Scientist: The target is stringent starvation protein A, an RNA polymerase-associated protein from Gammaproteobacteria. The site is a mostly helical surface, with hydrophobic side chains bordered by charged ones.

The target sequence: MTTRNRKPLMTLYSDVQCPFSHQARIVVQEKQIDCQLIELADGHWPEEVASANPYAQGPTLFDRDIVIFHSRIIMEYLDERFPHPSLMPNDPGARAQMRLMLHRLETDWFSLWPQLIGREKSPANKAKKTLREDLTVLAPLFEQNDFLMSDEFSLIDCYIAPLLWRLPQLGIKLPDSAKAVERYAQKIFNRDTFQASLSSAEKGMR

The starting design, an 82-residue minibinder: DDDDDEEEAELARELIKALEDDPEDAEELLAFAQKKYEDGTFSKAVVLAVQFAVFQADDDDDGDDDDSRRRRRRRRRRRRRR

In silico complex, binder last:
């Protein structure tokens, strides 16, 4: 049980629809972190975020005087700051491989986010096709272990889960050959911590 | 286009199976997949699948047994997948 005396306050500024904000919220829940959550909509960010984060957007974490932005950096910071339960392996090589896989997912899938939610029909359809194809090809991996990278729930599960949650809203229907992805996703969604991470907007996506 | 997805998923399954059968071939298999990507035979997704499979094979807990527990769990999952 943490005390609430004069220790640094931790505050996470989080967009109610943003998958990157969702990633950070999942880690907060998995670590049971005593964190003030400020949920914002419509891209109107408080001046304290705008002055401290050059991109003036969520997720943005304040840990006393430290300002951290970019969801992957926030997630790793929280994993190091609150080491139990661990969401990363201990070995430096294994940690590097996890970061490499996170980087691949960021570069290959989450980089498509502007197109996926954009109003231009052709780029959006191309991005949906790419994501559907990739998930279908990777489907066998989703059943090799209890979780994506191993039998232990880890940072990469936190990272991918918001994308999987949003597939119906994005209009992406996986074929029967990708059924393993849906089973994996349902297992993650059934975690109490995942359910606790959902914003009101995200609850409406399903 | 769904047929292309299914063909690549089957290819990924074959490569993952090859890794499971001979885990010591992981470096060679990844190099093979990368060469096939460079010549246009494999998509990025196939290479990503191979890389993930290699990481799955190497990811062990400190202090625990090496690969035996993971192989046992994988075999039990496969038997239940009917």
């Amino acid at each position: 049980m943490t005390t609430r005396n004069r220790k640094p306050l931790m505050t996470l500024y989080s967009d109610v629809q943003c998958p990157f904000s969702h990633q950070a919220r999942i880690v907060v829940q998995e670590k049971q972190i005593d964190c003030q959550l400020i949920e914002l909509a419509d891209g109107h960010w408080p001046e304290e975020v705008a002055s401290a984060n050059p991109y003036a957007q969520g997720p943005t974490l304040f840990d006393r005087d430290i300002v951290i932005f970019h969801s992957r950096i926030i997630m790793e910071y929280l994993d190091e700051r609150f080491p139990h339960p661990s969401l990363m392996p201990n070995d430096p090589g294994a940690r590097a491989q996890m970061r490499l896989m996170l980087h691949r997912l960021e570069t290959d899938w989450f980089s498509l986010w502007p197109q996926l939610i954009g109003r231009e029909k052709s780029p959006a359809n191309k991005a949906k096709k790419t994501l559907r194809e990739d998930l279908t090809v990777l489907a066998p991996l989703f059943e090799q272990n209890d979780f994506l990278m191993s039998d232990e729930f880890s940072l990469i599960d936190c990272y991918i889960a918001p994308l999987l949650w949003r597939l119906p809203q994005l209009g992406i229907k996986l074929p029967d050959s990708a059924k393993a992805v849906e089973r994996y996703a349902q297992k993650i969604f059934n975690r109490d911590t995942f359910q606790a991470s959902l914003s009101s907007a995200e609850k409406g996506m399903r | 286009d769904d047929d292309d997805d299914e063909e690549e998923a089957e290819l990924a399954r074959e490569l993952i199976k090859a890794l499971e059968d001979d885990p010591e071939d992981a470096e060679e298999l990844l190099a093979f997949a990368q060469k096939k990507y460079e010549d246009g035979t494999f998509s990025k997704a196939v290479v990503l699948a191979v890389q993930f499979a290699v990481f799955q094979a190497d990811d062990d807990d400190d202090g625990d047994d090496d690969d035996s527990r993971r192989r046992r769990r994988r075999r039990r999952r496969r038997r239940r997948r009917r």

Colleague: All the structures here are computed, as is every verdict on whether binding strengthens, weakens or holds. Each variant is compared with the reference, the best design so far.

Scientist: The binder's Leu48, in helix 3, rests against the target's Met101, Arg104 and Leu138. How does Leu48Lys compare?

Colleague: It is predicted to bind worse, and cannot be placed reliably. Lysine probably suits neither the hydrophobic neighbors nor the positive Arg104.

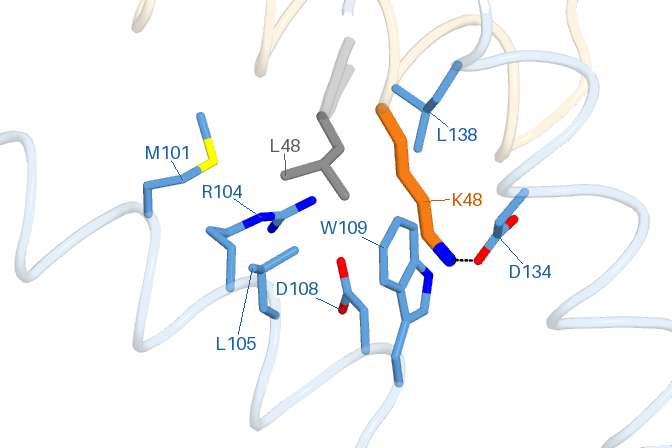
Leu48Lys near target Met101, Arg104 and Leu138, with the old side chain gray, the new orange and target residues blue. Dashes in these pictures mark polar contacts in a single prediction; the description keeps to bonds found in a majority of the models.

Scientist: Ala9, in binder helix 1, grazes the target's Thr136, Val137 and Pro140. What does Ala9Lys do to affinity?

Colleague: Predicted affinity holds steady. Lysine lies along Val137 and Pro140 and hydrogen-bonds to the target's Ser177 backbone, without evident benefit.

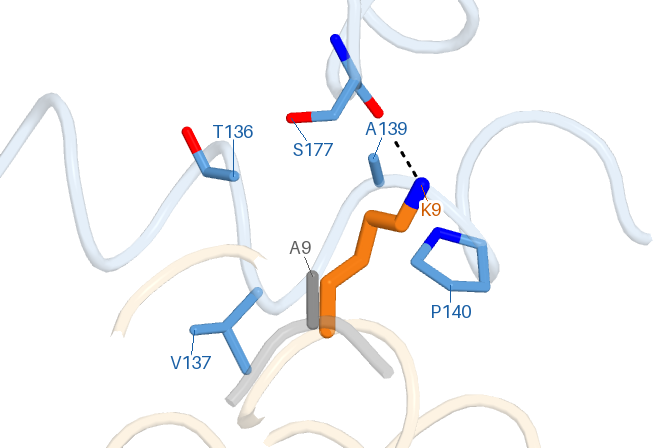
Ala9Lys with target Val137, Pro140 and Ser177.

Scientist: Does Ala9Arg with Phe55Ala help or hurt? The binder's Phe55 covers target Gln97, Leu100, Met101 and Met149.

Colleague: Neither, by prediction. Arginine reaches Thr136, Val137, Pro140 and Ser177, while alanine keeps only Gln97 and Met149. Gains and losses may cancel.

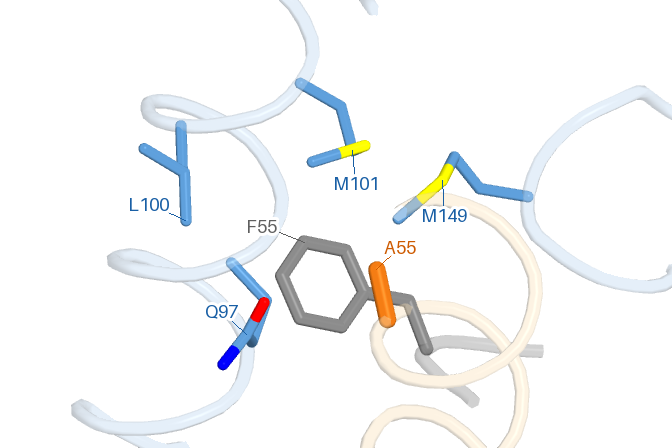
Phe55Ala with target Gln97, Leu100, Met101 and Met149.

Scientist: The binder's Asp62 has no lasting target contact. How does Asp62Leu fare?

Colleague: Modelled binding is comparable. Leucine finds no steady partner either.

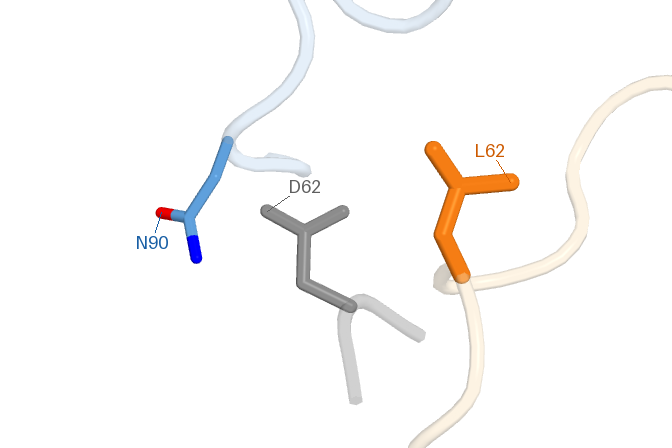
Asp62Leu with target Asn90.

Scientist: And affinity after Ile16Val, which shortens a binder side chain touching target Leu141?

Colleague: The prediction is about level. The variant's placement is uncertain, so contacts offer no explanation.

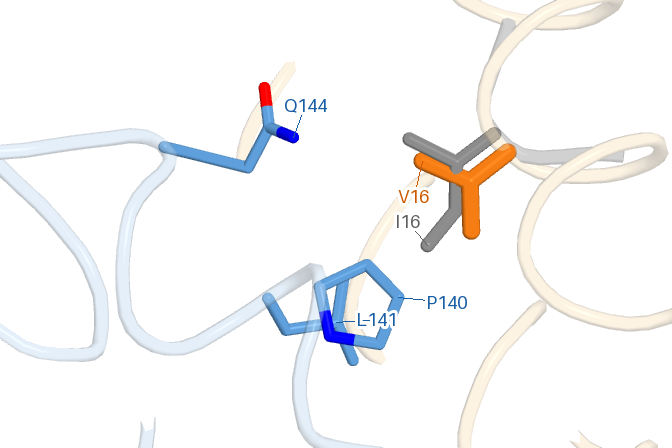
Ile16Val with target Pro140, Leu141 and Gln144.

Scientist: The binder's Lys44 only brushes target Arg104 and Asp108. Does Lys44Pro help?

Colleague: It is predicted neither to help nor to hurt. Proline just skims Arg104, so the position seems peripheral. The starting design remains the reference.

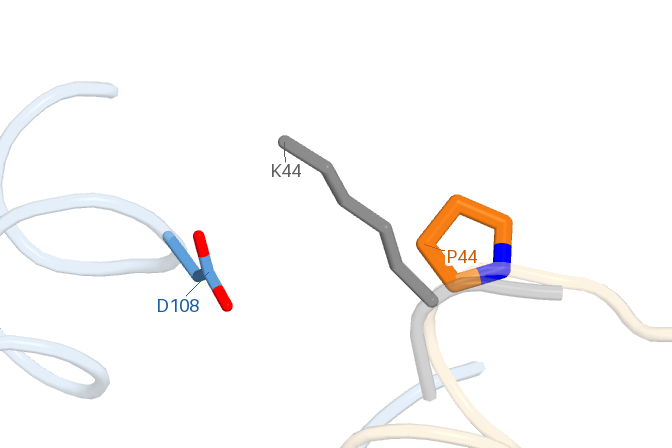
Lys44Pro with target Asp108.

Scientist: The binder's Gln51 touches target Met101 and hydrogen-bonds to Arg104, and its Asp58 grazes Gln97. What about Gln51Glu with Asp58Asn?

Colleague: The pair is predicted to bind better and becomes the reference. Glu51 forms a salt bridge with Arg104, while Asn58 still only grazes Gln97. Charge pairing is a plausible reason, but the substitutions aren't separated.

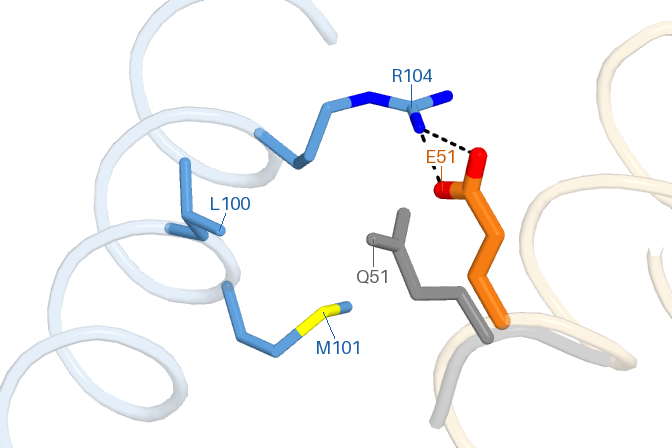
Gln51Glu with target Met101 and Arg104.

Scientist: The binder's Asp59 makes faint contact with target Met149 and Ser150. How does affinity respond to Asp59Ile?

Colleague: Predicted affinity rises, and the substitution stays. Isoleucine nestles against Ala94, Gln97, Met98 and Met149, and binder Asn58 now hydrogen-bonds to Gln97. This largely nonpolar patch probably prefers a hydrocarbon to a carboxylate, which is costly to strip of water.

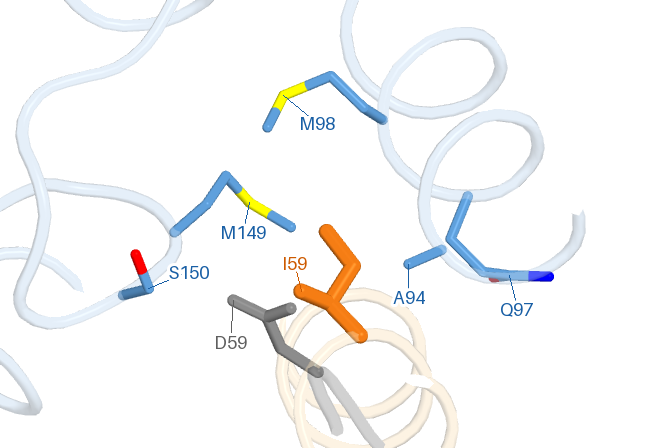
Asp59Ile with target Ala94, Gln97, Met98 and Met149.

Scientist: The binder's Ala9 now touches target Thr136. Does Ala9Lys help or hurt here?

Colleague: Neither, in the model, so alanine stays. Lysine adds Val137, Pro140 and the Ser177 backbone bond, while binder Ile16 loses Pro140, perhaps offsetting them.

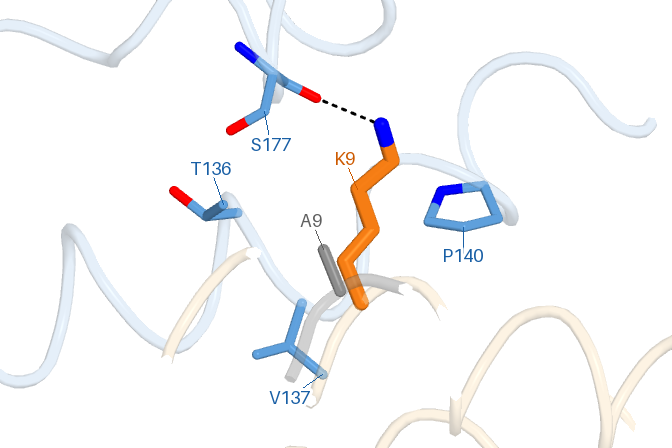
Ala9Lys with target Thr136, Val137, Pro140 and Ser177.

Scientist: The binder's Glu8 sits near the like-charged target Glu133, and its Ala53 brushes Leu141. How does Glu8Leu with Ala53Leu compare?

Colleague: It is predicted to bind far worse. Leu8 meets Glu133 and Val137, Leu53 meets Leu141, and binder Ala49 loses Leu138. Extra bulk might disturb the fit, but the contacts don't explain so large a drop or single out either substitution.

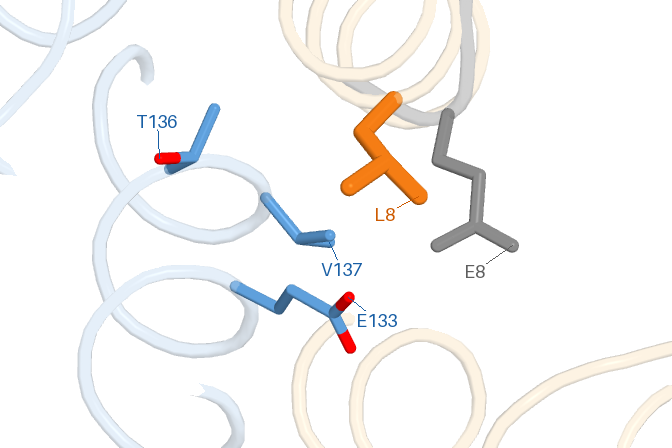
Glu8Leu with target Glu133, Thr136 and Val137.

Scientist: The binder's Leu48 now lies against target Arg104, Trp109 and Leu138. What happens to affinity with Leu48His?

Colleague: Predicted affinity falls. Histidine hydrogen-bonds to Arg104 and Asp108 but gives up Trp109 and Leu138, and binder Phe52 loses Leu105. As with lysine, polarity seems a poor substitute for hydrophobic contact here.

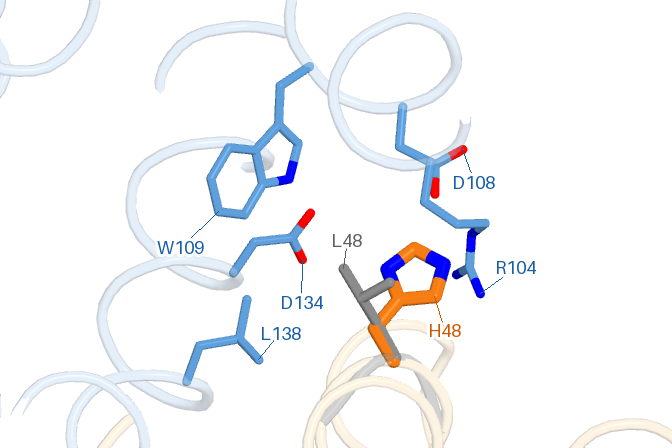
Leu48His with target Arg104, Asp108, Trp109 and Leu138.

Scientist: The binder's Asp62 now touches target Gly93 and Ala94, close to Asp91. Does Asp62Leu help or hurt?

Colleague: It helps in the prediction and is carried forward. Leucine keeps both contacts and presumably relieves repulsion from Asp91. Earlier this position had no steady contact, which may be why the same substitution made no difference.

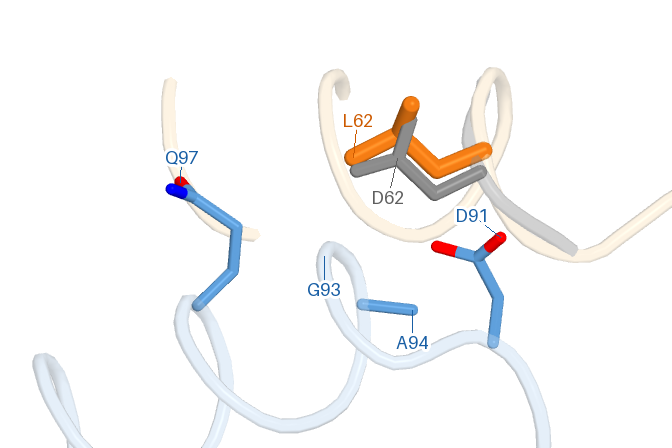
Asp62Leu with target Asp91, Gly93 and Ala94.

Scientist: The binder's Ala53 still brushes target Leu141, and its Asn58 hydrogen-bonds to Gln97. How does Ala53Pro with Asn58Leu fare?

Colleague: Modelled binding is far worse, with no trustworthy placement. Proline could distort helix 3, and leucine cannot make that hydrogen bond. Either might matter.

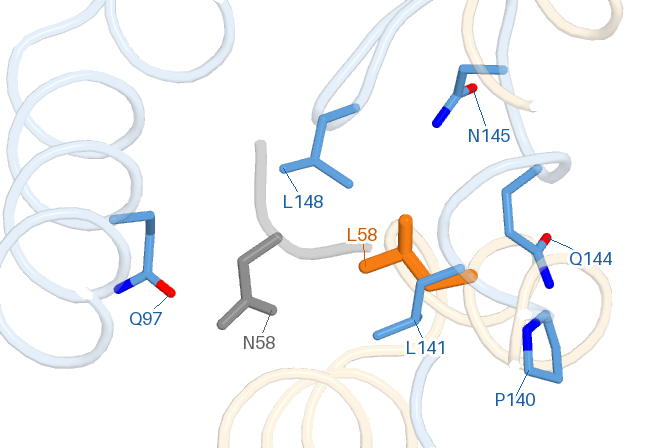
Asn58Leu, laid onto the earlier design's pose, with target Gln97, Leu141 and Gln144.

Scientist: The binder's Ala9 touches target Thr136, and its Phe55 covers Leu100 and Met101. What does Ala9Lys with Phe55Ala do to affinity?

Colleague: Predicted affinity rises, and both are kept. Lysine spans Thr136, Val137 and Pro140 and bonds to the Ser177 backbone. Ala55 retains Met101, and binder Phe52 gains Met149. The helices may settle better together, but Ala9Lys alone was neutral on earlier references, and Phe55Ala never appears alone, so neither earns sole credit.

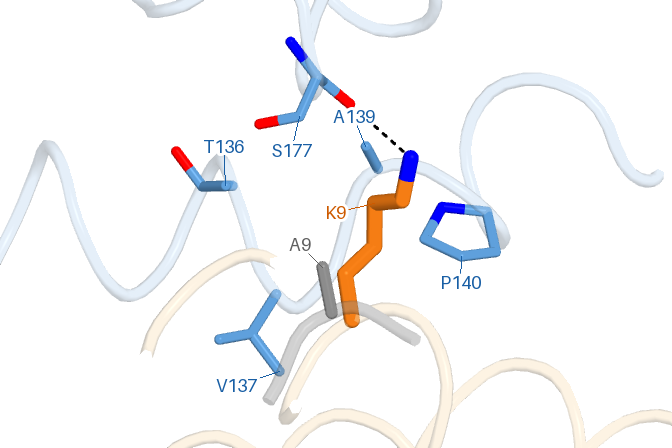
Ala9Lys with target Thr136, Val137, Pro140 and Ser177.

Scientist: The binder's Glu51 is salt-bridged to target Arg104. Does Glu51Lys help or hurt?

Colleague: It is predicted to hurt. Lysine still touches Arg104, but attraction becomes like-charge proximity, the likely cause. Binder Leu48 also loses Trp109.

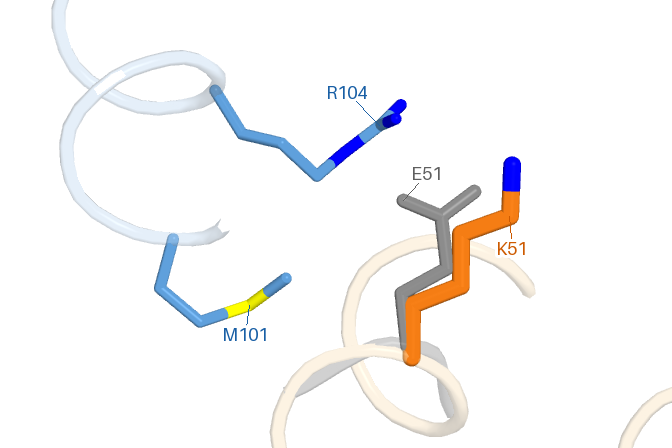
Glu51Lys with target Met101 and Arg104.

Scientist: The binder's Glu8 now rests on target Val137. How does Glu8Gln compare?

Colleague: It is predicted to bind better and is kept. Glutamine holds the same contact, and binder Ile16 regains Pro140. Shedding a negative charge near the target's Glu133 might contribute, though the contacts don't establish why.

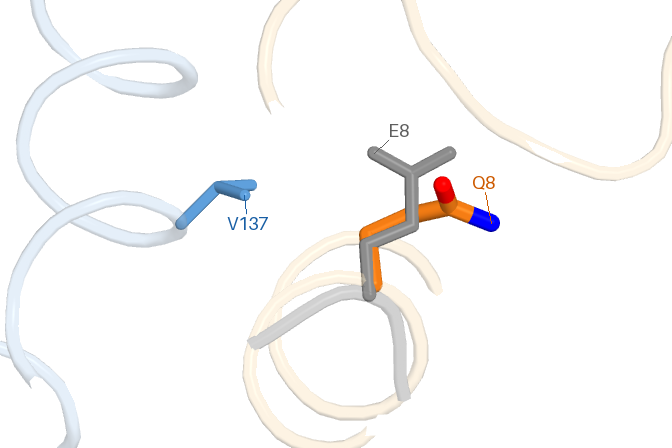
Glu8Gln with target Val137.

Scientist: Which design comes out best overall?

Colleague: That last one, combining Glu8Gln, Ala9Lys, Gln51Glu, Phe55Ala, Asp58Asn, Asp59Ile and Asp62Leu. It is predicted to bind far better than the start, with a confidently modelled interface.

Its sequence: DDDDDEEQKELARELIKALEDDPEDAEELLAFAQKKYEDGTFSKAVVLAVEFAVAQANIDDLGDDDDSRRRRRRRRRRRRRR

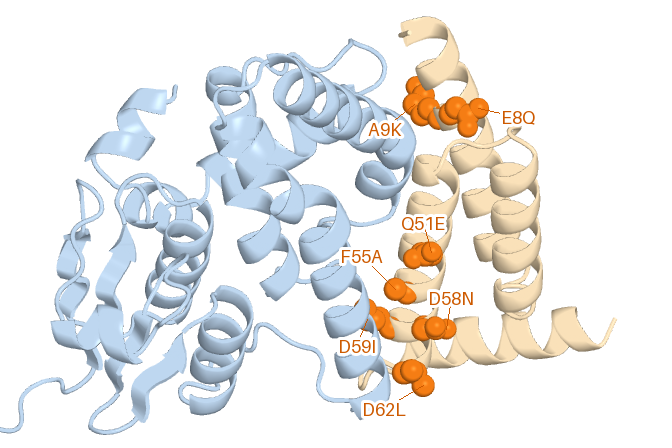
The final complex, with the target pale blue, the binder pale orange and side chains that differ from the start as orange spheres.

Scientist: So what does this target want from a binder?

Colleague: The predictions favor a hydrophobic center on binder helix 3: Leu48 against target Trp109 and Leu138, and Phe52, never varied, among Met101, Leu105, Leu138, Leu141 and Met149. They favor an acid at binder position 51 facing Arg104, and nonpolar side chains at 59, by Met98 and Met149, and at 62, by Gly93 and Ala94. On helix 1, they favor neutral Gln8 over glutamate at Val137, and Lys9 reaching Ser177 when paired with a small Ala55.

They disfavor lysine or histidine at binder position 48, lysine at 51, and aspartate at 59 or close to the target's Asp91. Keeping alanine at binder position 53 looks prudent, though both unfavorable variants there carried a second substitution.